# Interface mutations in a helical minibinder against Q9ZU90

The binding site on the target, UniProt Q9ZU90, poses a problem of mixed chemistry. Its helices expose aliphatic and aromatic side chains among serines, glutamates and arginines, so a binder must cover nonpolar surface without stranding polar groups away from water. The binding effects described here, like the structures, come from computation and have not been measured.

Target sequence: MKTELEEEEEEEWRSVHEVLLIVLPYLHSLFELLSMIRVSRSLRDAIRDETALWTKLVIEPPLSSRLTDDILSEFSSKSAGKLKTLILRQCLMVTNKGLRRVVDANPLITKIIVPGCSGLTPEGIMECVESLSKNNHKLETLHINGVNGFTKQHLSALYTYLSSEGTIDLEVCPKCDEVRMIPSCSRESCNQKQRKCRGCWLCIPRCAECAVCLVGSDTESQEAACGNDDVLCLECWLVLPKCRFCNKPYCTNHSSRRHEIAITDAASRPSFECEACYYRAGTNPYEVDYQI

Starting 100-residue binder: TDQERINDYMQEANELQDEGNYELAVLMFFLAILISREHNDKTMVAQIYNRLATLFSQMGNHELAIWWYMFALDVATELGDQETIQDVRDELERIKSQHE

This is the structural model for those sequences.
């Protein structure tokens, strides 16, 4: 005979599990999922038992800096071979061996998105894609920008393994003839012109935030704090937070480089210092006192 | 309305958190996130990230609390929401001073 307390625990457990099933398909990153695992044993065990939820694996900062080949294999094994989408953003410690291991264990993968994974090579990518092409399987999406060394021959071969509507985020730059990412430009004038702005990041100056081209005498560019001569269009510059000392913003992708300014007075506004000003401020201690 | 649903989930989550029912509180916060993302309400998303951070701090998981605060700070910074930025920085300073 059940007690009233046992009935309440059973209802609470079922309620938690029912809500979890609603939430899990909408989690965007592994970090969110792993955070929920740390709440309780009950939640951890429920998540661990739901292998169908692991058809998509997304690893991005902050976890991407800790991801080794072995850790990647551990997380991918939770899909039980049913992984369809693999997204690794800036996973610098992942090698060709680690990627191949995941691909070999998951023959249903249709999307490989690995931007900024500089530990991968064109040859490693080719081997993974060739392995997936067995049994008439066609890859739908391959995003590999940040992997150095792709040639025209690599690109041509990769397209033989994709579906007819499959995409690769690299192409031959019409300006330098190298295999590069060529950003799209949303400017209306560029859509109707002879593609004057069609070219890679090295050939066409572009806003580091929105990628619109900055060519022509009428196009103003604004300096970013990001370094490497990165520039911004005026629209993006106006809305991005600025360094308190030099008034230059980071683009969104480089926002982690901000240095928090110590709050030592009654100043009400939070602010940041860019890396260039941070290291320069070691010789000018009074710049902090401007925070008011 | 969806705004009323977000408010209801946030209220229920806060009550559950006060009762120590962290399992259901986290889930209610994520239900609010789902609706907020559907409407591109990044202000509400940053507020919910802040609430998740306080929840993990109350559980004694300060590492996760700091990471959720940093996510809230990232979204608030993108929006230029200076009030949220300051609130998050105050909480980060409080956590750091308690663990020095």
């Amino acid at each position: 005979m059940k007690t009233e307390l046992e009935e309440e625990e059973e209802e609470e457990w079922r309620s938690v599990h029912e809500v979890l099933l609603i939430v899990l398909p909408y989690l965007h990153s592994l970090f969110e999922l792993l955070s929920m695992i740390r709440v309780s044993r009950s939640l951890r065990d429920a998540i661990r038992d739901e292998t169908a939820l692991w058809t998509k694996l997304v690893i991005e900062p902050p976890l991407s800096s800790r991801l080794t080949d072995d850790i990647l294999s551990e997380f991918s094994s939770k899909s039980a071979g049913k992984l369809k989408t693999l997204i690794l953003r800036q996973c610098l410690m992942v090698t060709n061996k680690g990627l191949r291991r995941v691909v070999d264990a998951n023959p249903l993968i249709t999307k490989i998105i690995v931007p900024g994974c500089s530990g991968l090579t064109p040859e490693g990518i080719m081997e993974c894609v060739e392995s997936l092409s067995k049994n008439n399987h066609k890859l739908e999406t391959l995003h590999i920008n940040g992997v150095n060394g792709f040639t025209k021959q690599h690109l041509s071969a990769l397209y033989t393994y994709l579906s007819s509507e499959g995409t690769i985020d690299l192409e031959v730059c019409p300006k330098c003839d190298e295999v590069r990412m060529i950003p799209s430009c949303s400017r209306e004038s560029c859509n109707q012109k002879q593609r004057k702005c069609r070219g890679c990041w090295l050939c066409i100056p572009r806003c580091a935030e929105c990628a619109v081209c900055l060519v022509g005498s009428d196009t103003e560019s604004q300096e970013a704090a990001c370094g490497n001569d990165d520039v911004l269009c005026l629209e993006c510059w106006l809305v991005l937070p600025k360094c308190r000392f030099c008034n230059k913003p980071y683009c969104t992708n480089h926002s982690s480089r901000r240095h928090e300014i110590a709050i030592t007075d009654a100043a009400s506004r939070p602010s940041f210092e860019c890396e260039a000003c941070y290291y320069r401020a070691g010789t000018n201690p009074y710049e902090v006192d401007y925070q008011i | 309305t969806d705004q009323e649903r977000i408010n209801d989930y946030m209220q229920e989550a806060n009550e559950l958190q006060d009762e120590g029912n962290y399992e259901l509180a986290v889930l209610m916060f994520f239900l609010a996130i789902l609706i907020s993302r559907e409407h591109n309400d990044k202000t509400m998303v940053a507020q919910i990230y802040n609430r998740l951070a306080t929840l993990f701090s109350q559980m004694g998981n300060h590492e996760l609390a700091i990471w959720w605060y940093m996510f809230a700070l990232d979204v608030a910074t993108e929006l230029g929401d200076q009030e949220t930025i300051q609130d998050v920085r105050d909480e980060l300073e409080r956590i750091k001073s308690q663990h020095e």

All mutations are in the binder, and each mutant is built on the best design so far and compared with it.

## Leu34→Phe

Leu34, in helix 2, rests against target Tyr26. With phenylalanine here, predicted binding is stronger, and the mutation is kept. The ring reaches target Val23 and Leu27 as well as Tyr26, while binder Phe30 loses Val23 and Leu27. The larger side chain probably fills this nonpolar patch better.

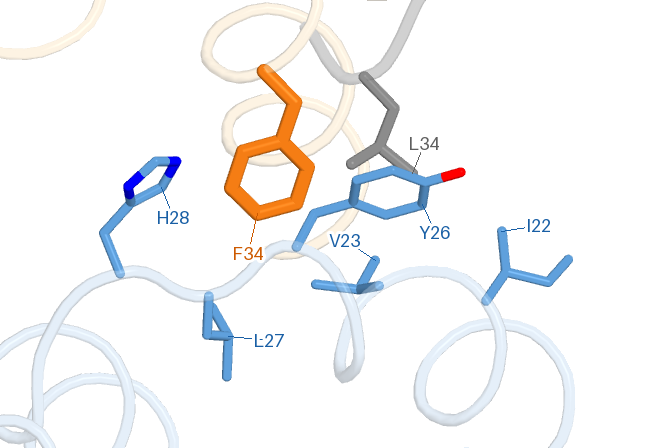
Leu34→Phe, with the old side chain in gray, the new in orange, and target Ile22, Val23, Tyr26, Leu27 and His28 in blue. Dashes in these pictures mark polar contacts in a single prediction; the text follows the consensus of the predictions, so the two can differ.

## Met70→Arg and Phe71→Tyr

In helix 4, Met70 has no consistent target contact, while Phe71 lies against target Phe31 and Pro62. The mutant is a slightly better predicted binder and is carried forward. Tyr71 adds contact with target Pro61, including a hydrogen bond to its backbone, and Arg70 finds no steady partner. The bond may help, but neither mutation is tested alone.

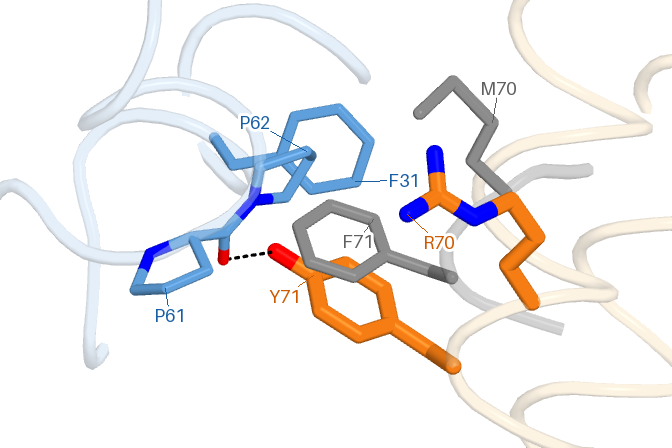
Met70→Arg and Phe71→Tyr, with target Phe31, Pro61 and Pro62.

## Glu23→Phe and Arg37→Tyr

In helix 2, Glu23 touches target Val16 and hydrogen-bonds to Ser40, and Arg37 forms a salt bridge with target Glu32. Predicted binding is far weaker, and the mutant is discarded. No reliable binding arrangement emerges. Losing either polar interaction, or adding bulky rings, could be responsible.

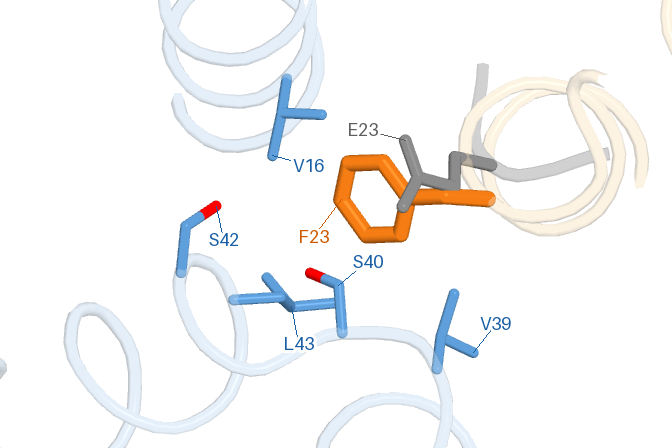
Glu23→Phe, with target Val16, Val39, Ser40, Ser42 and Leu43.

## Ile33→Met and Tyr71→Phe

Ile33, in helix 2, lacks a steady target partner, while Tyr71 meets target Phe31, Pro61 and Pro62. Predicted affinity is essentially unchanged, so neither mutation is adopted. Met33 grazes target Glu32, and Phe71 loses the Pro61 contact and hydrogen bond. That bond seems to be worth little, unless Met33 offsets its loss.

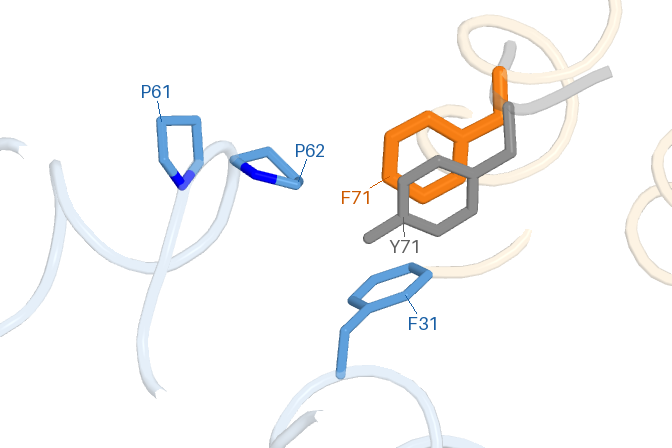
Tyr71→Phe beside target Phe31, Pro61 and Pro62.

## Met59→Leu and Tyr71→Phe

Met59, in helix 3, touches target Val39, and Tyr71 bonds to the backbone of target Pro61. This pair is predicted to strengthen binding slightly, and both mutations are retained. Leu59 still meets Val39, while Phe71 again gives up the bond. Since the previous mutant also carries Phe71 without gain, leucine is the likelier contributor, perhaps because it has less flexibility to lose on binding.

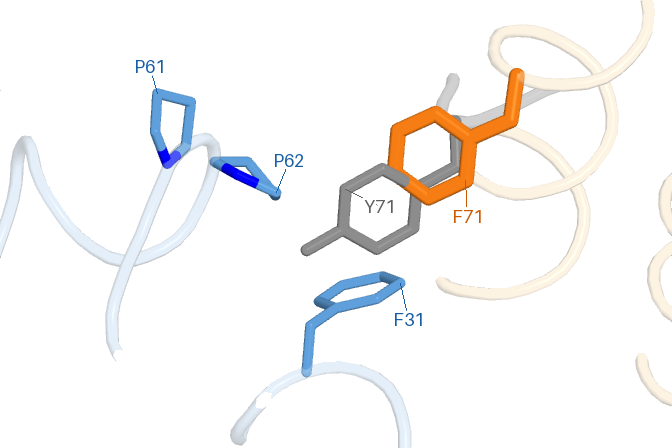
Tyr71→Phe, with target Phe31, Pro61 and Pro62.

## Leu59→Gln

Leu59 makes nonpolar contact with target Val39. Glutamine lowers predicted affinity, so leucine stays. Gln59 trades that packing for a hydrogen bond to the Val39 backbone, which probably does not repay the lost contact and the cost of taking an amide out of water.

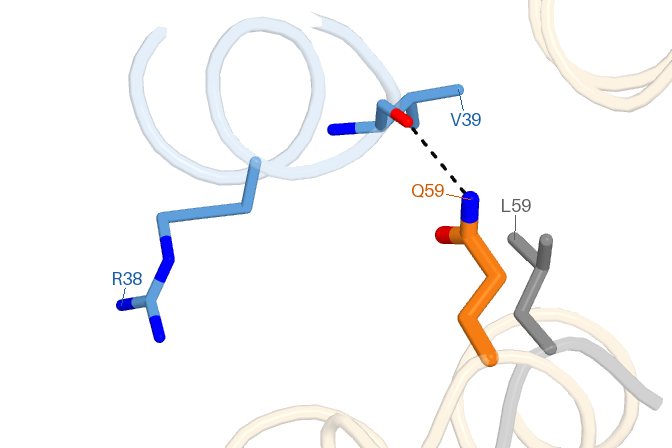
Leu59→Gln beside target Arg38 and Val39.

## Leu64→Phe

Leu64, in helix 4, sits among target Phe31, Ser35 and Arg38. The mutant scores about level with the best design so far and is set aside. Phe64 keeps these neighbors and adds target Leu34, so the ring appears to fit without bringing a clear benefit.

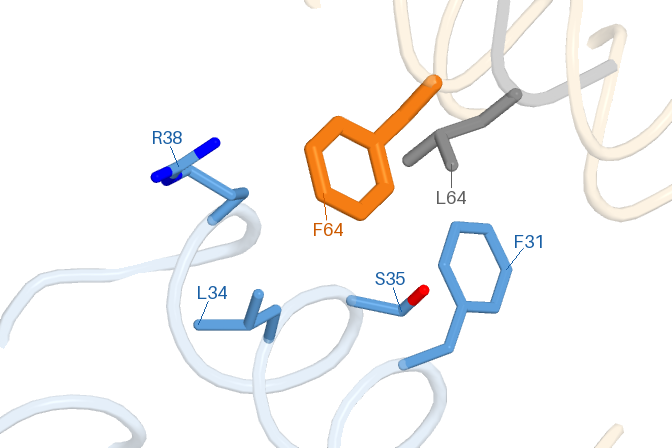
Leu64→Phe among target Phe31, Leu34, Ser35 and Arg38.

## Leu59→Met and Arg70→Leu

Leu59 lies on target Val39, whereas Arg70 has no lasting target contact. The result is a poorer predicted binder, which is dropped. Met59 keeps Val39, Leu70 reaches target Tyr290, and the binder shifts position. Restoring methionine may explain some of the loss, and the new leucine may favor a less suitable placement.

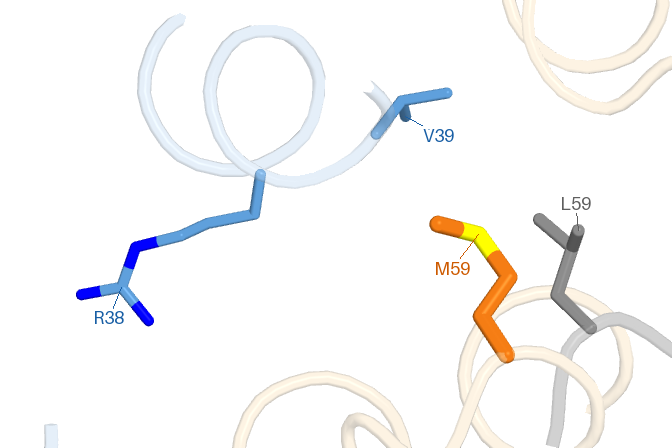
Leu59→Met beside target Arg38 and Val39.

## Leu59→Met and Asp74→Tyr

Leu59, against target Val39, now changes together with Asp74, a helix 4 residue without a steady target partner. Predicted binding is weaker, and neither mutation is kept. Met59 still touches Val39, Tyr74 settles on target Pro61 and Pro62, and the binder again moves. The added contacts may come at the expense of overall fit, although Met59 could also contribute.

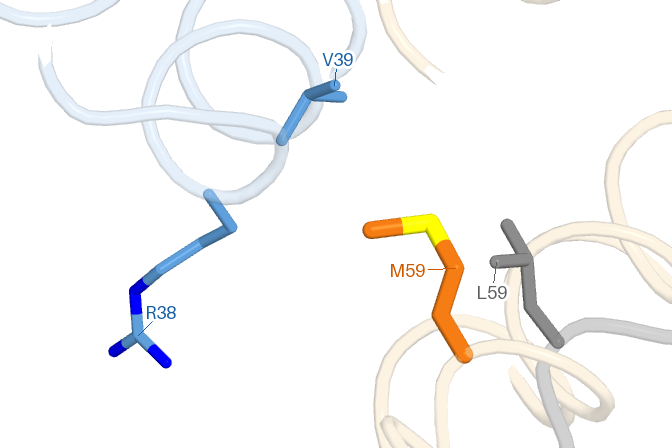
Leu59→Met, with target Arg38 and Val39.

## Leu64→Phe and Gln82→Arg

Leu64 contacts target Phe31, Ser35 and Arg38, and Gln82, in helix 5, only brushes target Pro270. The mutant scores slightly above the best design so far and replaces it. Phe64 again adds target Leu34. Arg82 lies along target Arg269 and Pro270 and hydrogen-bonds to the backbone of Ala267 and Ser268 in the same loop.

Because Phe64 alone is neutral, the gain probably comes from Arg82 or from the combination. Arginine's length and hydrogen-bond donors suit exposed backbone carbonyls.

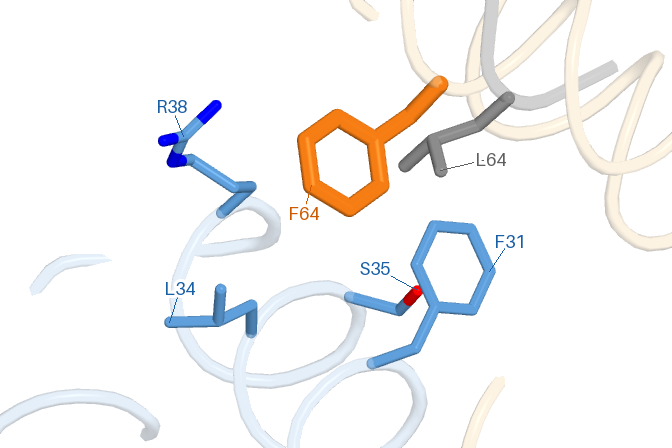
Leu64→Phe, with target Phe31, Leu34, Ser35 and Arg38.

## Phe64→Thr and Leu73→Lys

Phe64 covers target Phe31, Leu34, Ser35 and Arg38, while Leu73, also in helix 4, has no regular target contact. The mutations are predicted to weaken binding and are rejected. Thr64 touches Ser35 and hydrogen-bonds to Arg38 but loses Phe31 and Leu34. Reduced nonpolar coverage is a plausible cause. Lys73 finds no steady partner but could act indirectly, and binder Arg70 now approaches the like charge of target Arg66.

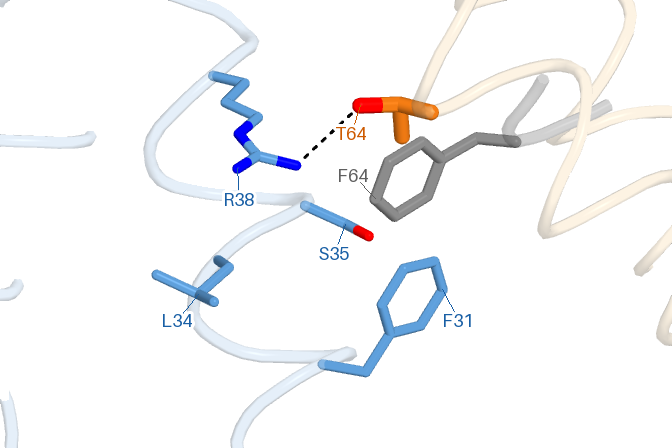
Phe64→Thr among target Phe31, Leu34, Ser35 and Arg38.

## Asp87→Lys and Asp90→Glu

Neither of these helix 5 aspartates consistently touches the target. Predicted affinity is lower for the mutant, so both aspartates remain. The new side chains also lack steady partners, yet the binder shifts and its Leu27 loses target Val23. Contacts at the mutated positions do not explain the result.

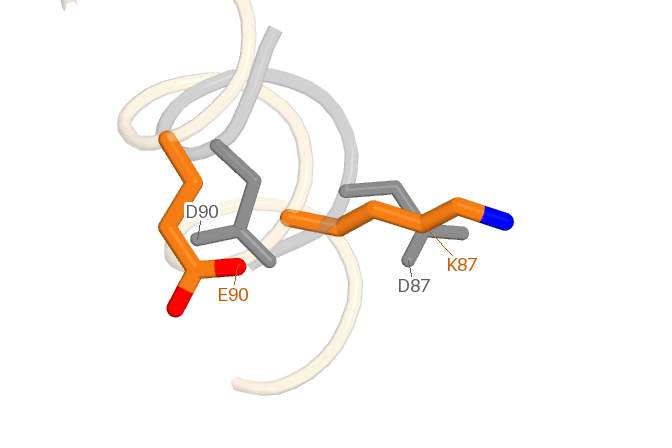
Asp87→Lys and Asp90→Glu, with the old binder overlaid on the new pose and no target residue near enough to draw.

## Ile33→Leu and Asn61→Glu

Ile33 makes no persistent target contact, and Asn61, in the loop between helices 3 and 4, lightly touches target Arg38. Predicted binding is stronger, and both mutations are carried forward. Glu61 lies against Arg38 and forms a salt bridge with it, while Leu33 gains no steady contact. Charge pairing is the likely reason, though an indirect effect of Leu33 cannot be excluded.

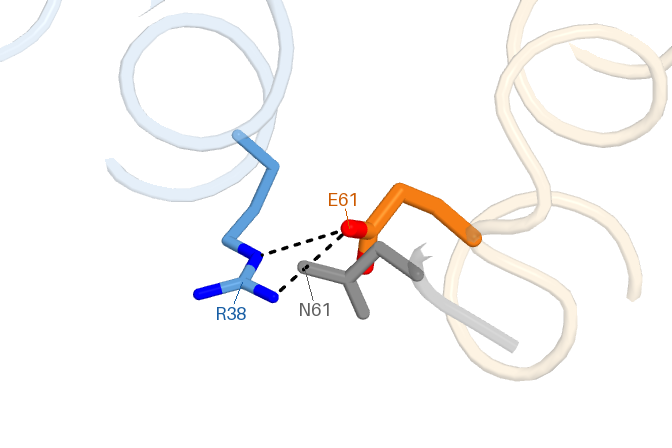
Asn61→Glu beside target Arg38.

## Leu59→Ile

Leu59 rests on target Val39. Isoleucine leaves predicted affinity about the same, and leucine is retained. Ile59 preserves the Val39 contact, suggesting that either branched hydrocarbon serves here.

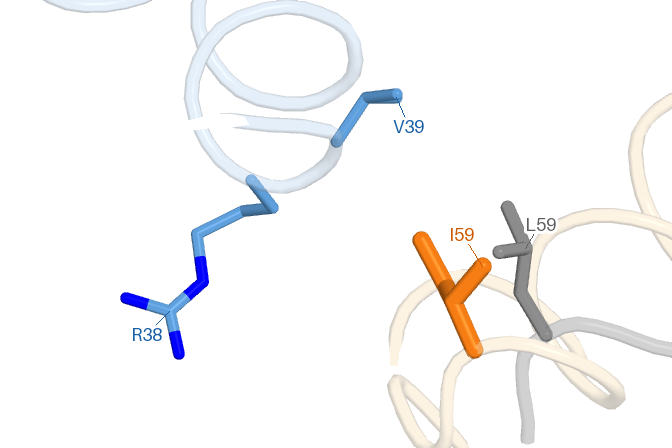
Leu59→Ile beside target Arg38 and Val39.

## The final design and what the target favors

The best design overall carries Ile33→Leu, Leu34→Phe, Met59→Leu, Asn61→Glu, Leu64→Phe, Met70→Arg and Gln82→Arg. Its predicted binding is far stronger than that of the starting design, and its interface is modelled with confidence.

Final sequence: TDQERINDYMQEANELQDEGNYELAVLMFFLALFISREHNDKTMVAQIYNRLATLFSQLGEHEFAIWWYRFALDVATELGDRETIQDVRDELERIKSQHE

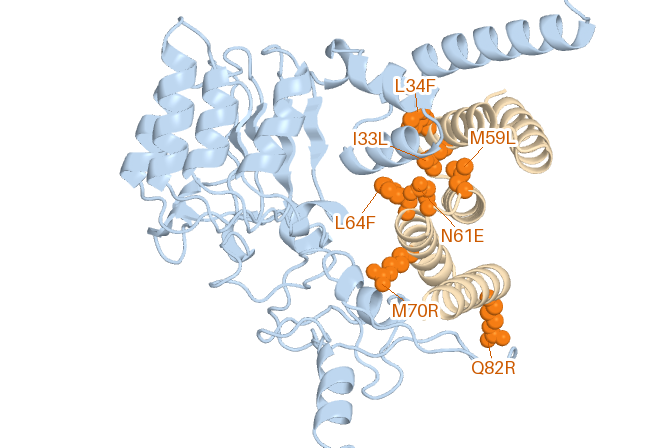
The final complex, with the target in pale blue, the binder in pale orange, and side chains that differ from the start as orange spheres.

The predictions favor a broad nonpolar core. Binder Leu24, Leu27, Met28 and Leu31 cover the target helix from Val16 to Val23, and an aromatic ring at binder position 34 extends coverage across target Tyr26 and Leu27. Binder Phe56 and a branched aliphatic residue at 59 meet target Val39. Binder Trp67, Trp68 and Phe71 gather around target Phe31, with tyrosine also tolerated at 71 and either leucine or phenylalanine at 64. Much of this core is never mutated, so its importance is inferred from contacts.

Around the core, the predictions favor matched polar groups: binder Glu23 with target Ser40, binder Arg37 with target Glu32, and binder Glu61 and Glu63 with target Arg38 and Arg66, respectively. Arginine at binder position 82 is a more tentative preference, since in the final model it lacks its earlier backbone bonds and sits near the positive charge of target Arg269.

The predictions disfavor trading nonpolar contact for a hydrogen bond at binder position 59 and probably at 64, and strongly disfavor replacing Glu23 and Arg37 together with aromatics. They also argue for preserving the binder's placement, since the mutants that shift it are poorer predicted binders even when they add contacts.